# Antibody mutations at the surface of a YcfA family protein

The target is a bacterial YcfA family protein.

Target sequence: MNWPSVKARQVLAALFRLGWVEIRQCGSHKTLARTGWPNYIWAFSDGDELGRKMLSRIAKHTGLTPEDL

Starting antibody Fv, numbered sequentially along each chain: VH: EVQLVQSGAEVKKPGASVKVSCKASGYTFTNDLYHWVRQAPGQGLEWIGGIVDDFGVAKYRQKFQGRVTMTADTSTSTVYMELSSLRSEDTAVYYCARYPDGVSSYNNDYEKEVWGQGTLVTVSS VL: DVQVTQSPSSLSASVGDRVTITCRSSQSLQYNKGINSLSWYLHKPGKAPQLLIYEASNRESGVPDRFSGSGSGTDFTLTISSLQPEDFATYYCMQSKEEPLTFGQGTKVEIK

The predicted pose of the binder on its target:
């Protein structure tokens, strides 16, 4: 998998384009929901740099692919 | 029926550290947000910080920054809070809590907020 | 930091009474359009806190209909329409719009 290093803001925007929506908030944390998927807690601040390991873990919970970024 | 079971009461001297455990039962860790909250005698509730267990990403109230560490062990479904350089004002009951997902029309995967039973930490000379 | 202040600090009431507790925030708790990041908790000595209301007006799963929350922006209210024996406790509001999460000082509801 060819994951780029990207800002968390860009990843979150990609998740929204995939059909994820924010349904709840607690401090800097967001609960994301998508039909057919378990809810997912987004823990990152917009300026965080996300690398290959983090993106791979996000992908397993959300269906994100490198092509979505 | 998710339960959070915390480790037992502790008595510590000033300057020591304490590590409180919070074991989840009734489900497997996935991607959940845990908070730690304390109540000192005669005081209200105070948020210490939170951790998302899948990544081990933690955030702390500034007054605890440098003295608190929150970790997660997915193999035992346990989150931990360690508080160092203990002072008498750290005497309190410490609670862990799992943040609720809320009801979602998208997946019906609601789990309500769950709290541990509390752990009394007493710091005395 | 965002501060929240409750009123009253304590009250005495009888079973069956209507009880109203207010919470005022130092800043607007409106997060998104129509969402206010304010929760209400019940806490009894020797027991863990229990979430009653989230996002100002949503009852948590399993919370009886007699509990309701209202308000927006900076002013919020918890109402217990008909107080029951199990409702004698301390109640806290909590803001979760921004970290650090902060609780009100609590309102102790005692049996008259």
């Amino acid at each position: 998998m060819n994951w780029p290093s990207v800002k968390a803001r860009q990843v979150l925007a990609a998740l929204f384009r995939l059909g994820w929506v924010e349904i709840r908030q607690c401090g800097s944390h967001k609960t994301l929901a998508r039909t057919g998927w378990p809810n997912y807690i987004w823990a990152f601040s917009d300026g965080d740099e996300l690398g290959r390991k983090m993106l791979s873990r996000i992908a397993k919970h959300t269906g994100l692919t490198p092509e979505d970024l | 029926e998710v339960q959070l079971v915390q480790s037992g009461a502790e008595v510590k001297k000033p300057g020591a550290s304490v590590k409180v455990s919070c074991k989840a039962s009734g489900y497997t860790f996935t991607n959940d947000l845990y908070h730690w909250v304390r109540q000192a005698p005669g005081q209200g509730l105070e948020w210490i910080g939170g951790i998302v267990d899948d990544f081990g990403v933690a955030k702390y109230r500034q007054k605890f920054q440098g003295r608190v560490t929150m970790t997660a062990d997915t193999s035992t479904s346990t989150v931990y809070m360690e508080l160092s350089s203990l002072r008498s004002e750290d005497t309190a009951v410490y609670y862990c809590a799992r943040y609720p997902d809320g009801v979602s029309s998208y997946n019906n995967d609601y789990e309500k907020e769950v709290w541990g039973q509390g752990t009394l930490v007493t710091v005395s000379s | 930091d965002v501060q929240v202040t409750q009123s009253p600090s304590s009250l005495s009431a009888s079973v069956g009474d209507r009880v109203t507790i207010t919470c005022r925030s130092s800043q607007s708790l409106q997060y998104n359009k129509g969402i206010n990041s304010l929760s209400w908790y019940l806490h009894k000595p020797g027991k863990a806190p229990q979430l009653l209301i989230y996002e100002a007006s949503n009852r948590e799963s399993g919370v009886p209909d007699r509990f309701s929350g209202s308000g927006s922006g900076t002013d919020f209210t918890l109402t217990i329409s008909s107080l029951q024996p199990e409702d004698f406790a301390t109640y806290y509001c909590m803001q979760s719009k921004e970290e650090p999460l902060t609780f009100g000082q609590g309102t102790k509801v005692e049996i008259k």

All structures and binding effects here are predictions, not measurements.

## Heavy-chain CDR3 and CDR2

The first mutation is heavy-chain Y99E. Tyr99 touches target Arg24, Cys26 and Ile41 and hydrogen-bonds to the Gln25 backbone. By the model, this mutant is less likely to bind than the template, meaning the best design so far. Glutamate retains only the Cys26 contact, suggesting that the ring and hydroxyl matter.

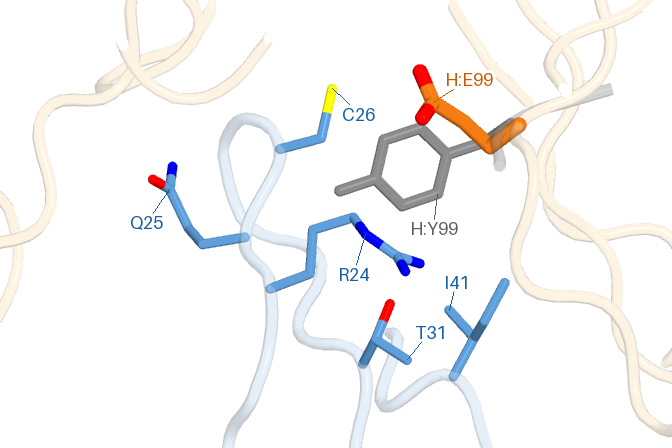
Heavy-chain Y99E, old side chain gray and new orange, with target Arg24, Gln25 and Cys26 in blue. Dashes in these pictures mark polar contacts in a single prediction; the text goes by what most predictions agree on, which may be fewer bonds.

Heavy-chain F55V replaces a ring lying against target Tyr40, Phe44, Met54, Arg57 and Ile58. Predicted binding becomes more likely, and this mutant becomes the template. Valine keeps Phe44 and Met54, while heavy-chain Val57 gains target Ala43 and Phe44, and heavy-chain Lys59 bonds to target Ser45. A smaller hydrophobe may let the loop settle closer.

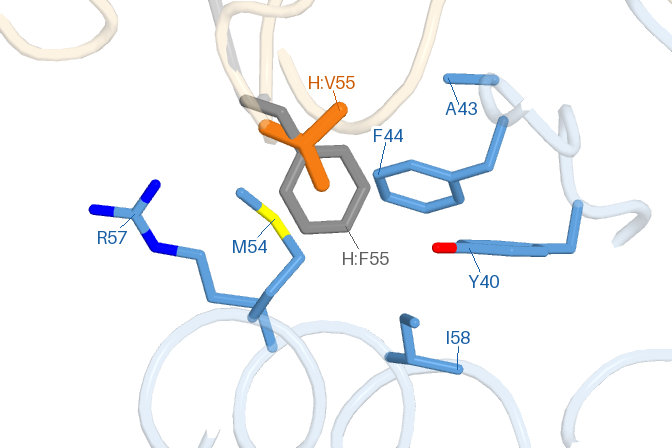
Heavy-chain F55V beside target Tyr40, Phe44 and Met54.

## Around target Glu22 to His29, and Tyr40

Heavy-chain N31Y comes with light-chain S96K. Asn31 touches target Tyr40 and hydrogen-bonds to the Ile41 backbone; Ser96 lies along target Gln25 to Gly27. The model finds binding far less likely. Lys96 preserves serine's contacts, whereas Tyr31 trades Ile41 for target His61, perhaps the costlier change.

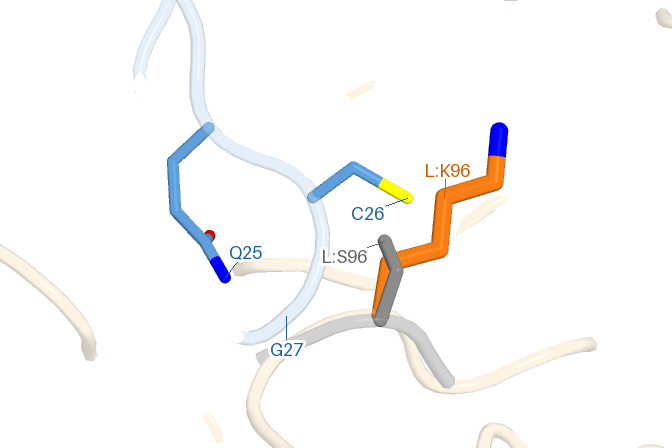
Light-chain S96K beside target Gln25, Cys26 and Gly27.

In light-chain Y31N and Y54F, the first tyrosine hydrogen-bonds to target Glu22 and Lys30, and the second grazes target Arg24. This pair is predicted less likely to bind. Phe54 rests against Arg24 and Asn31 bonds to target Gln25, but light-chain Ser37 and Ser96 lose their Gln25 bonds. Asparagine seems too short for tyrosine's partners.

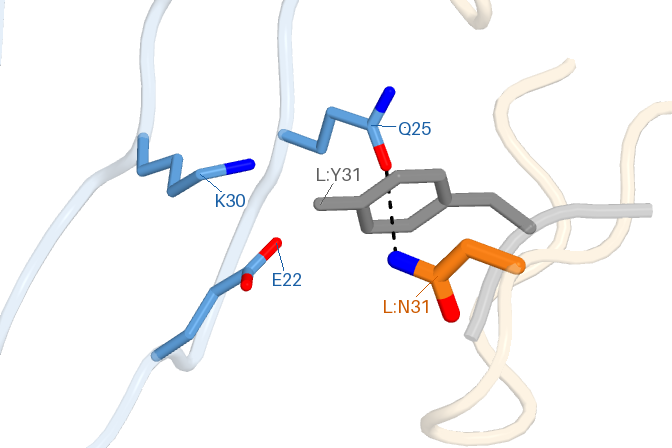
Light-chain Y31N with target Glu22, Gln25 and Lys30.

Heavy-chain L33I and Y99F alter two neighbours of target Cys26; Leu33 also touches target His29. Binding is far less likely, by the model. Ile33 shifts from Cys26 to target Ile41, and Phe99 lacks the hydroxyl that bonded to target Gln25. Either could contribute.

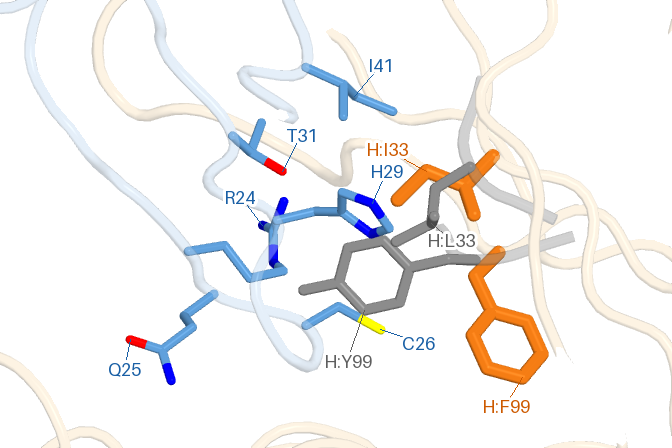
Heavy-chain L33I and Y99F with target Gln25, Cys26, His29 and Ile41.

Next, heavy-chain Y110M joins light-chain E99Y. Tyr110 brushes target Arg24, while Glu99 hydrogen-bonds to target Ser28 and His29. The computed chance of binding falls sharply. Met110 has no lasting contact, and the new tyrosine packs broadly but loses the Ser28 bonds, as does heavy-chain Lys59. Added packing may not repay lost polar contacts.

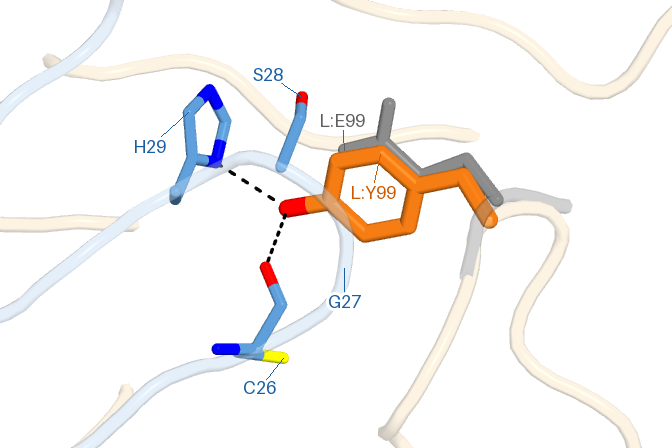
Light-chain E99Y along target Cys26 to His29.

Heavy-chain P100V changes a CDR3 proline with no stable target contact in the template. The modelled likelihood of binding is about unchanged, so proline stays. Valine bonds to target Arg24 through its backbone, apparently adding little.

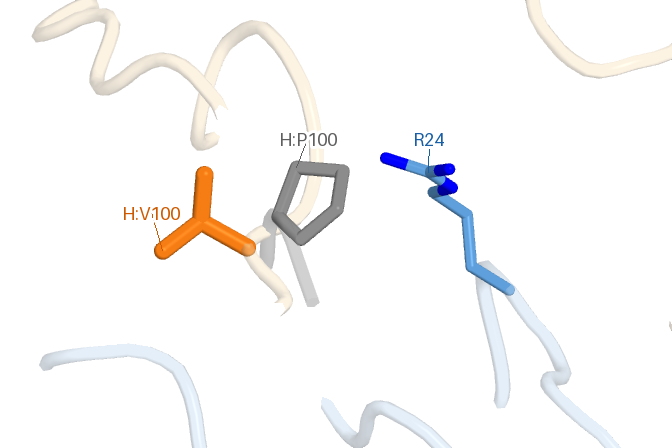
Heavy-chain P100V near target Arg24.

## Heavy-chain CDR1 and target Ile41

Heavy-chain N31F and L33Q replace the contacts with target Tyr40 and Ile41, and with Cys26 and His29, respectively. The model rates this mutant far less likely to bind. It cannot place the antibody reliably, so contacts offer no explanation.

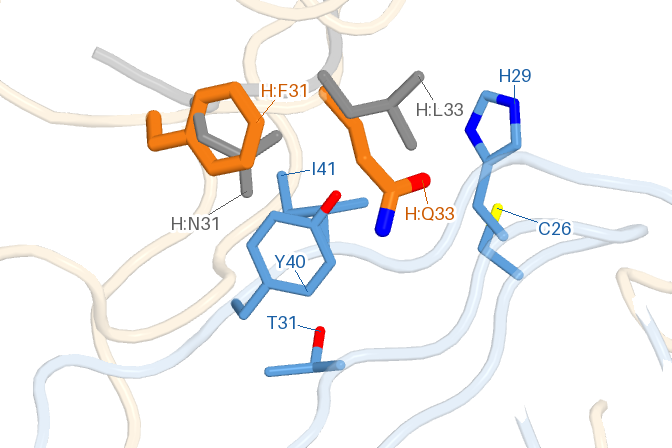
Heavy-chain N31F and L33Q with target Cys26, His29, Tyr40 and Ile41.

Heavy-chain N31Q and Y99L change side chains that bond to the target backbone at Ile41 and Gln25. Predicted binding is much less likely. Gln31 keeps its bond, but Leu99 cannot, and heavy-chain CDR2 loses contact with target Phe44. Removing tyrosine is a plausible cause, though not isolated here.

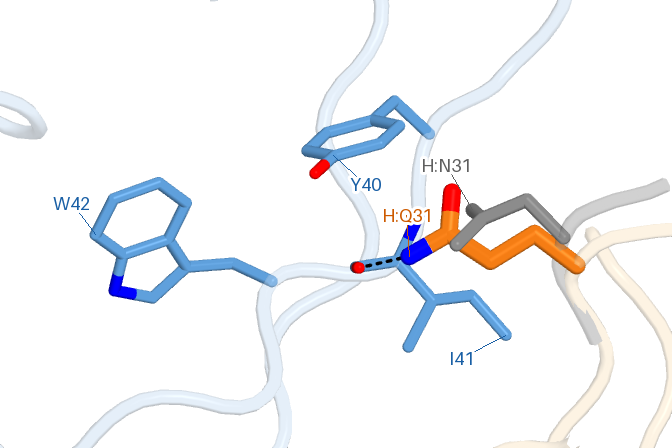
Heavy-chain N31Q beside target Tyr40, Ile41 and Trp42.

Heavy-chain N31L, at the same Ile41 contact, accompanies light-chain Y54N, on the fringe of target Arg24. This mutant is computed to be far less likely to bind. No dependable structure emerges, leaving the reason open, although leucine's side chain cannot hydrogen-bond.

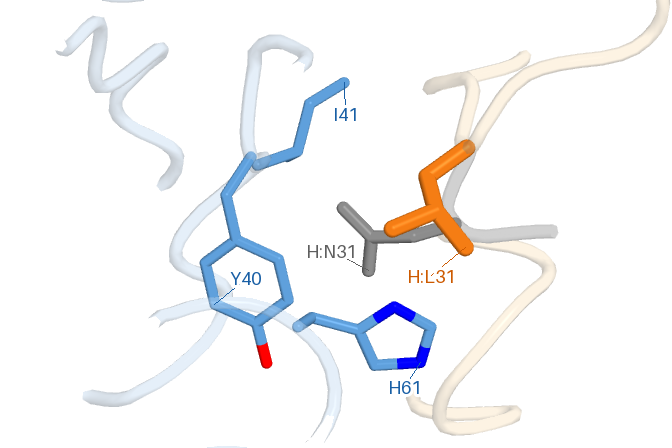
Heavy-chain N31L with target Tyr40, Ile41 and His61.

## Light-chain loops facing Gln25 and Glu22

Light-chain K97E reverses the charge of a residue whose backbone bonds to target Gln25. By the model, binding becomes less likely. Glu97 bonds to Gln25 through its side chain instead, and bonds elsewhere to target Lys30 and Ser45 vanish, hinting at a wider shift.

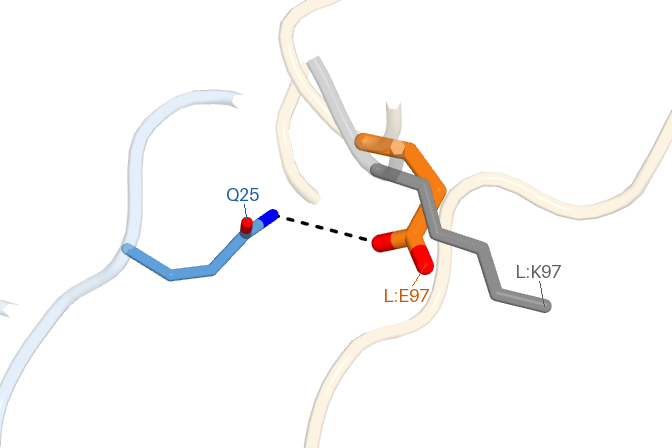
Light-chain K97E beside target Gln25.

Heavy-chain D101N is paired with light-chain N32K. Asp101 skims target Arg24, Thr31, Asn39 and Ile41; Asn32 hardly reaches target Glu22. The pair is predicted more likely to bind, and both mutations enter the template. Lys32 forms a salt bridge with Glu22, and the Asn101 backbone bonds to Asn39. Firming up loose contacts probably helps, but their contributions cannot be separated.

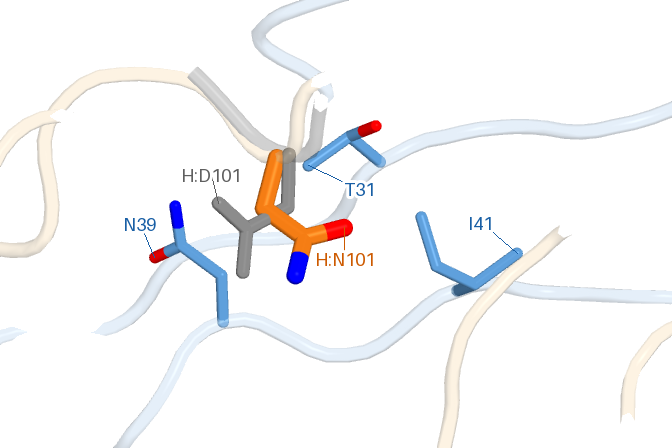
Heavy-chain D101N near target Thr31, Asn39 and Ile41.

Heavy-chain V55K and light-chain Y31N replace the valine on target Phe44 and Met54 and the tyrosine bonded to target Glu22 and Lys30. The modelled chance of binding drops steeply. Lys55 touches target Ala43 and Phe44 but leaves Met54, and Asn31 again bonds only to target Gln25. A charge on a hydrophobic patch may compound the tyrosine's loss.

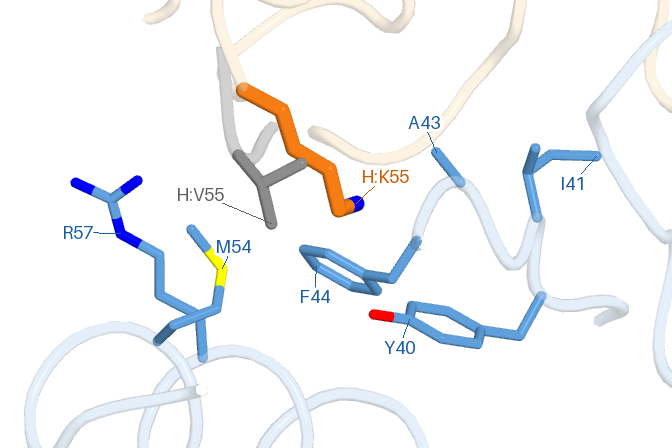
Heavy-chain V55K with target Ala43, Phe44 and Met54.

## Heavy-chain CDR3 along Gly36 to Asn39

Heavy-chain Y106T comes with light-chain K97L. Tyr106 covers target Gly36, Trp37 and Pro38, while Lys97 has its backbone bond to target Gln25. The model finds binding about equally likely, and neither is kept. Thr106 bonds to the Trp37 backbone, possibly offsetting lost packing, and Leu97 preserves the Gln25 bond.

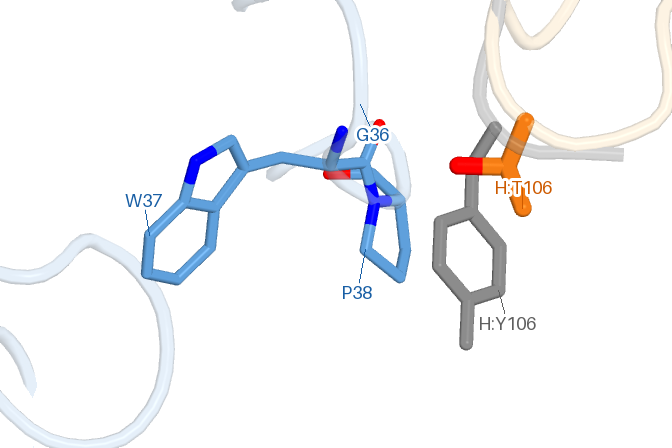
Heavy-chain Y106T beside target Gly36, Trp37 and Pro38.

Heavy-chain Y106T alone removes the same ring from that target loop. Predicted binding is about as likely as before, and the template stands. This time threonine makes no persistent contact, suggesting that tyrosine's packing is dispensable.

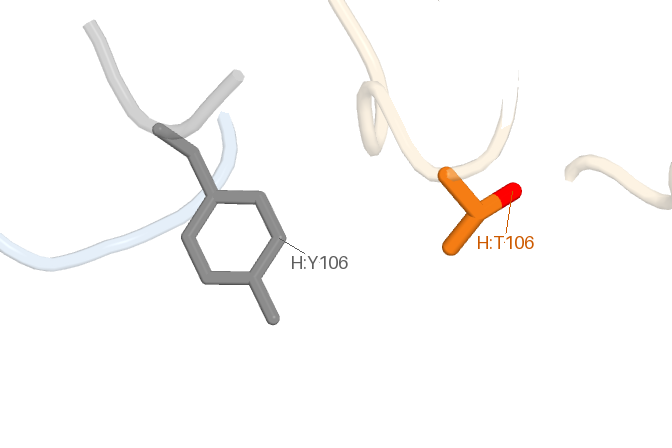
Heavy-chain Y106T, with the old binder overlaid on the new pose.

Heavy-chain D53T and V103Y change Asp53, which has no regular target partner, and Val103, whose backbone bonds to target Asn39. This mutant is more likely to bind, by the model, and becomes the template. Contacts at both positions stay the same and do not explain the gain. The effect may be indirect, as heavy-chain Leu33 and Val52 now touch target Cys26 and His29, respectively.

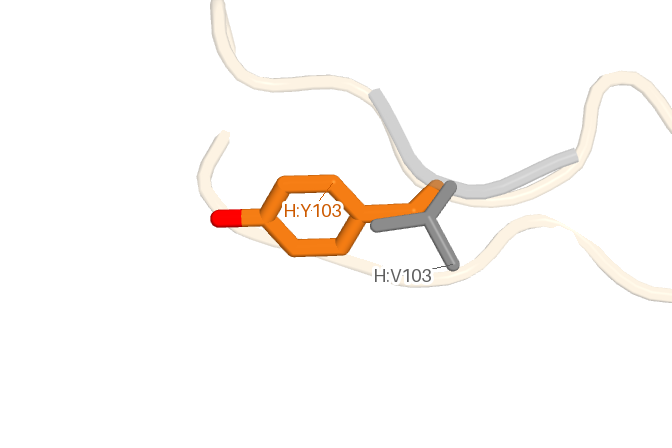
Heavy-chain V103Y, with no target residue close enough to draw.

## The target's basic residues

Heavy-chain D54G accompanies light-chain Y54K. Asp54 forms a salt bridge with target Lys60 and bonds to Arg57 and His61; Tyr54 rests on target Arg24. Computed binding is less likely. Glycine merely grazes Arg57 and lysine finds no steady partner, so losses at either site could be responsible.

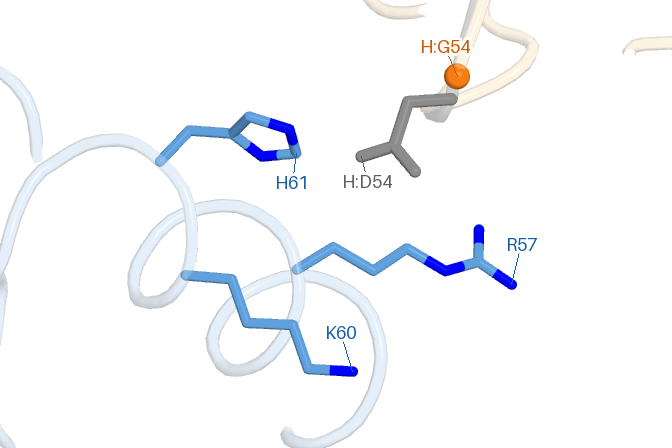
Heavy-chain D54G with target Arg57, Lys60 and His61.

Heavy-chain Y99R and light-chain K97N alter two partners of target Gln25, with Tyr99 also touching target Arg24 and Cys26. The model judges the pair less likely to bind. Asn97 keeps its backbone bond, but Arg99 loses tyrosine's contacts and sits near Arg24, which probably repels it.

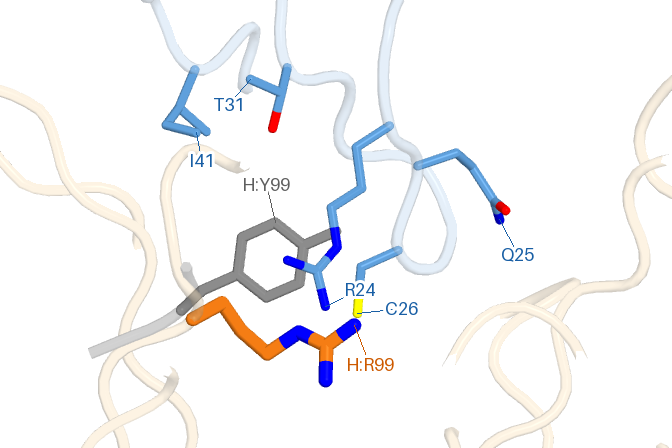
Heavy-chain Y99R near target Arg24, Gln25 and Cys26.

## The whole interface

The best design carries heavy-chain D53T, F55V, D101N and V103Y with light-chain N32K. It is predicted far more likely to bind than the starting antibody, with a confidently modelled interface.

Final sequence: VH: EVQLVQSGAEVKKPGASVKVSCKASGYTFTNDLYHWVRQAPGQGLEWIGGIVTDVGVAKYRQKFQGRVTMTADTSTSTVYMELSSLRSEDTAVYYCARYPNGYSSYNNDYEKEVWGQGTLVTVSS VL: DVQVTQSPSSLSASVGDRVTITCRSSQSLQYKKGINSLSWYLHKPGKAPQLLIYEASNRESGVPDRFSGSGSGTDFTLTISSLQPEDFATYYCMQSKEEPLTFGQGTKVEIK

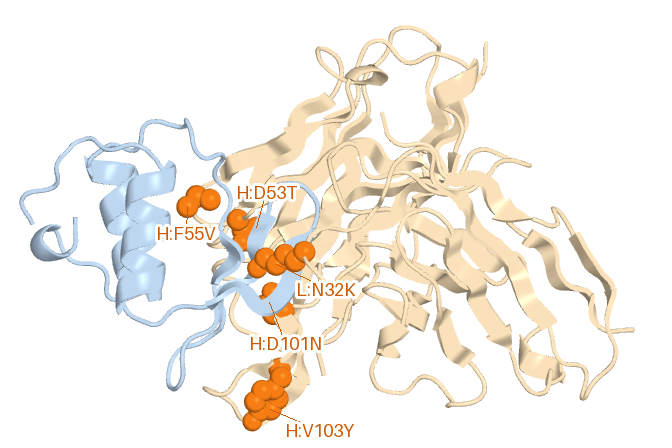
The final complex, target pale blue and antibody pale orange, with mutated side chains as orange spheres.

On the heavy chain, the predictions favor a compact hydrophobe at 55 against target Phe44 and Met54, and tyrosine at 99 to cover target Cys26 and bond to the Gln25 backbone. Evidence from paired mutations also supports keeping heavy-chain Asn31 at target Ile41, Leu33 at target His29 and acidic Asp54 near target Lys60. Heavy-chain positions 100 and 106 appear more tolerant.

On the light chain, again judging from pairs, the predictions favor Tyr31 and positive Lys32 facing target Glu22, and Glu99 bonding to target Ser28 and His29. They argue against glutamate at light-chain 97, a charge at heavy-chain 99 and probably 55, and trading established hydrogen bonds for bulk.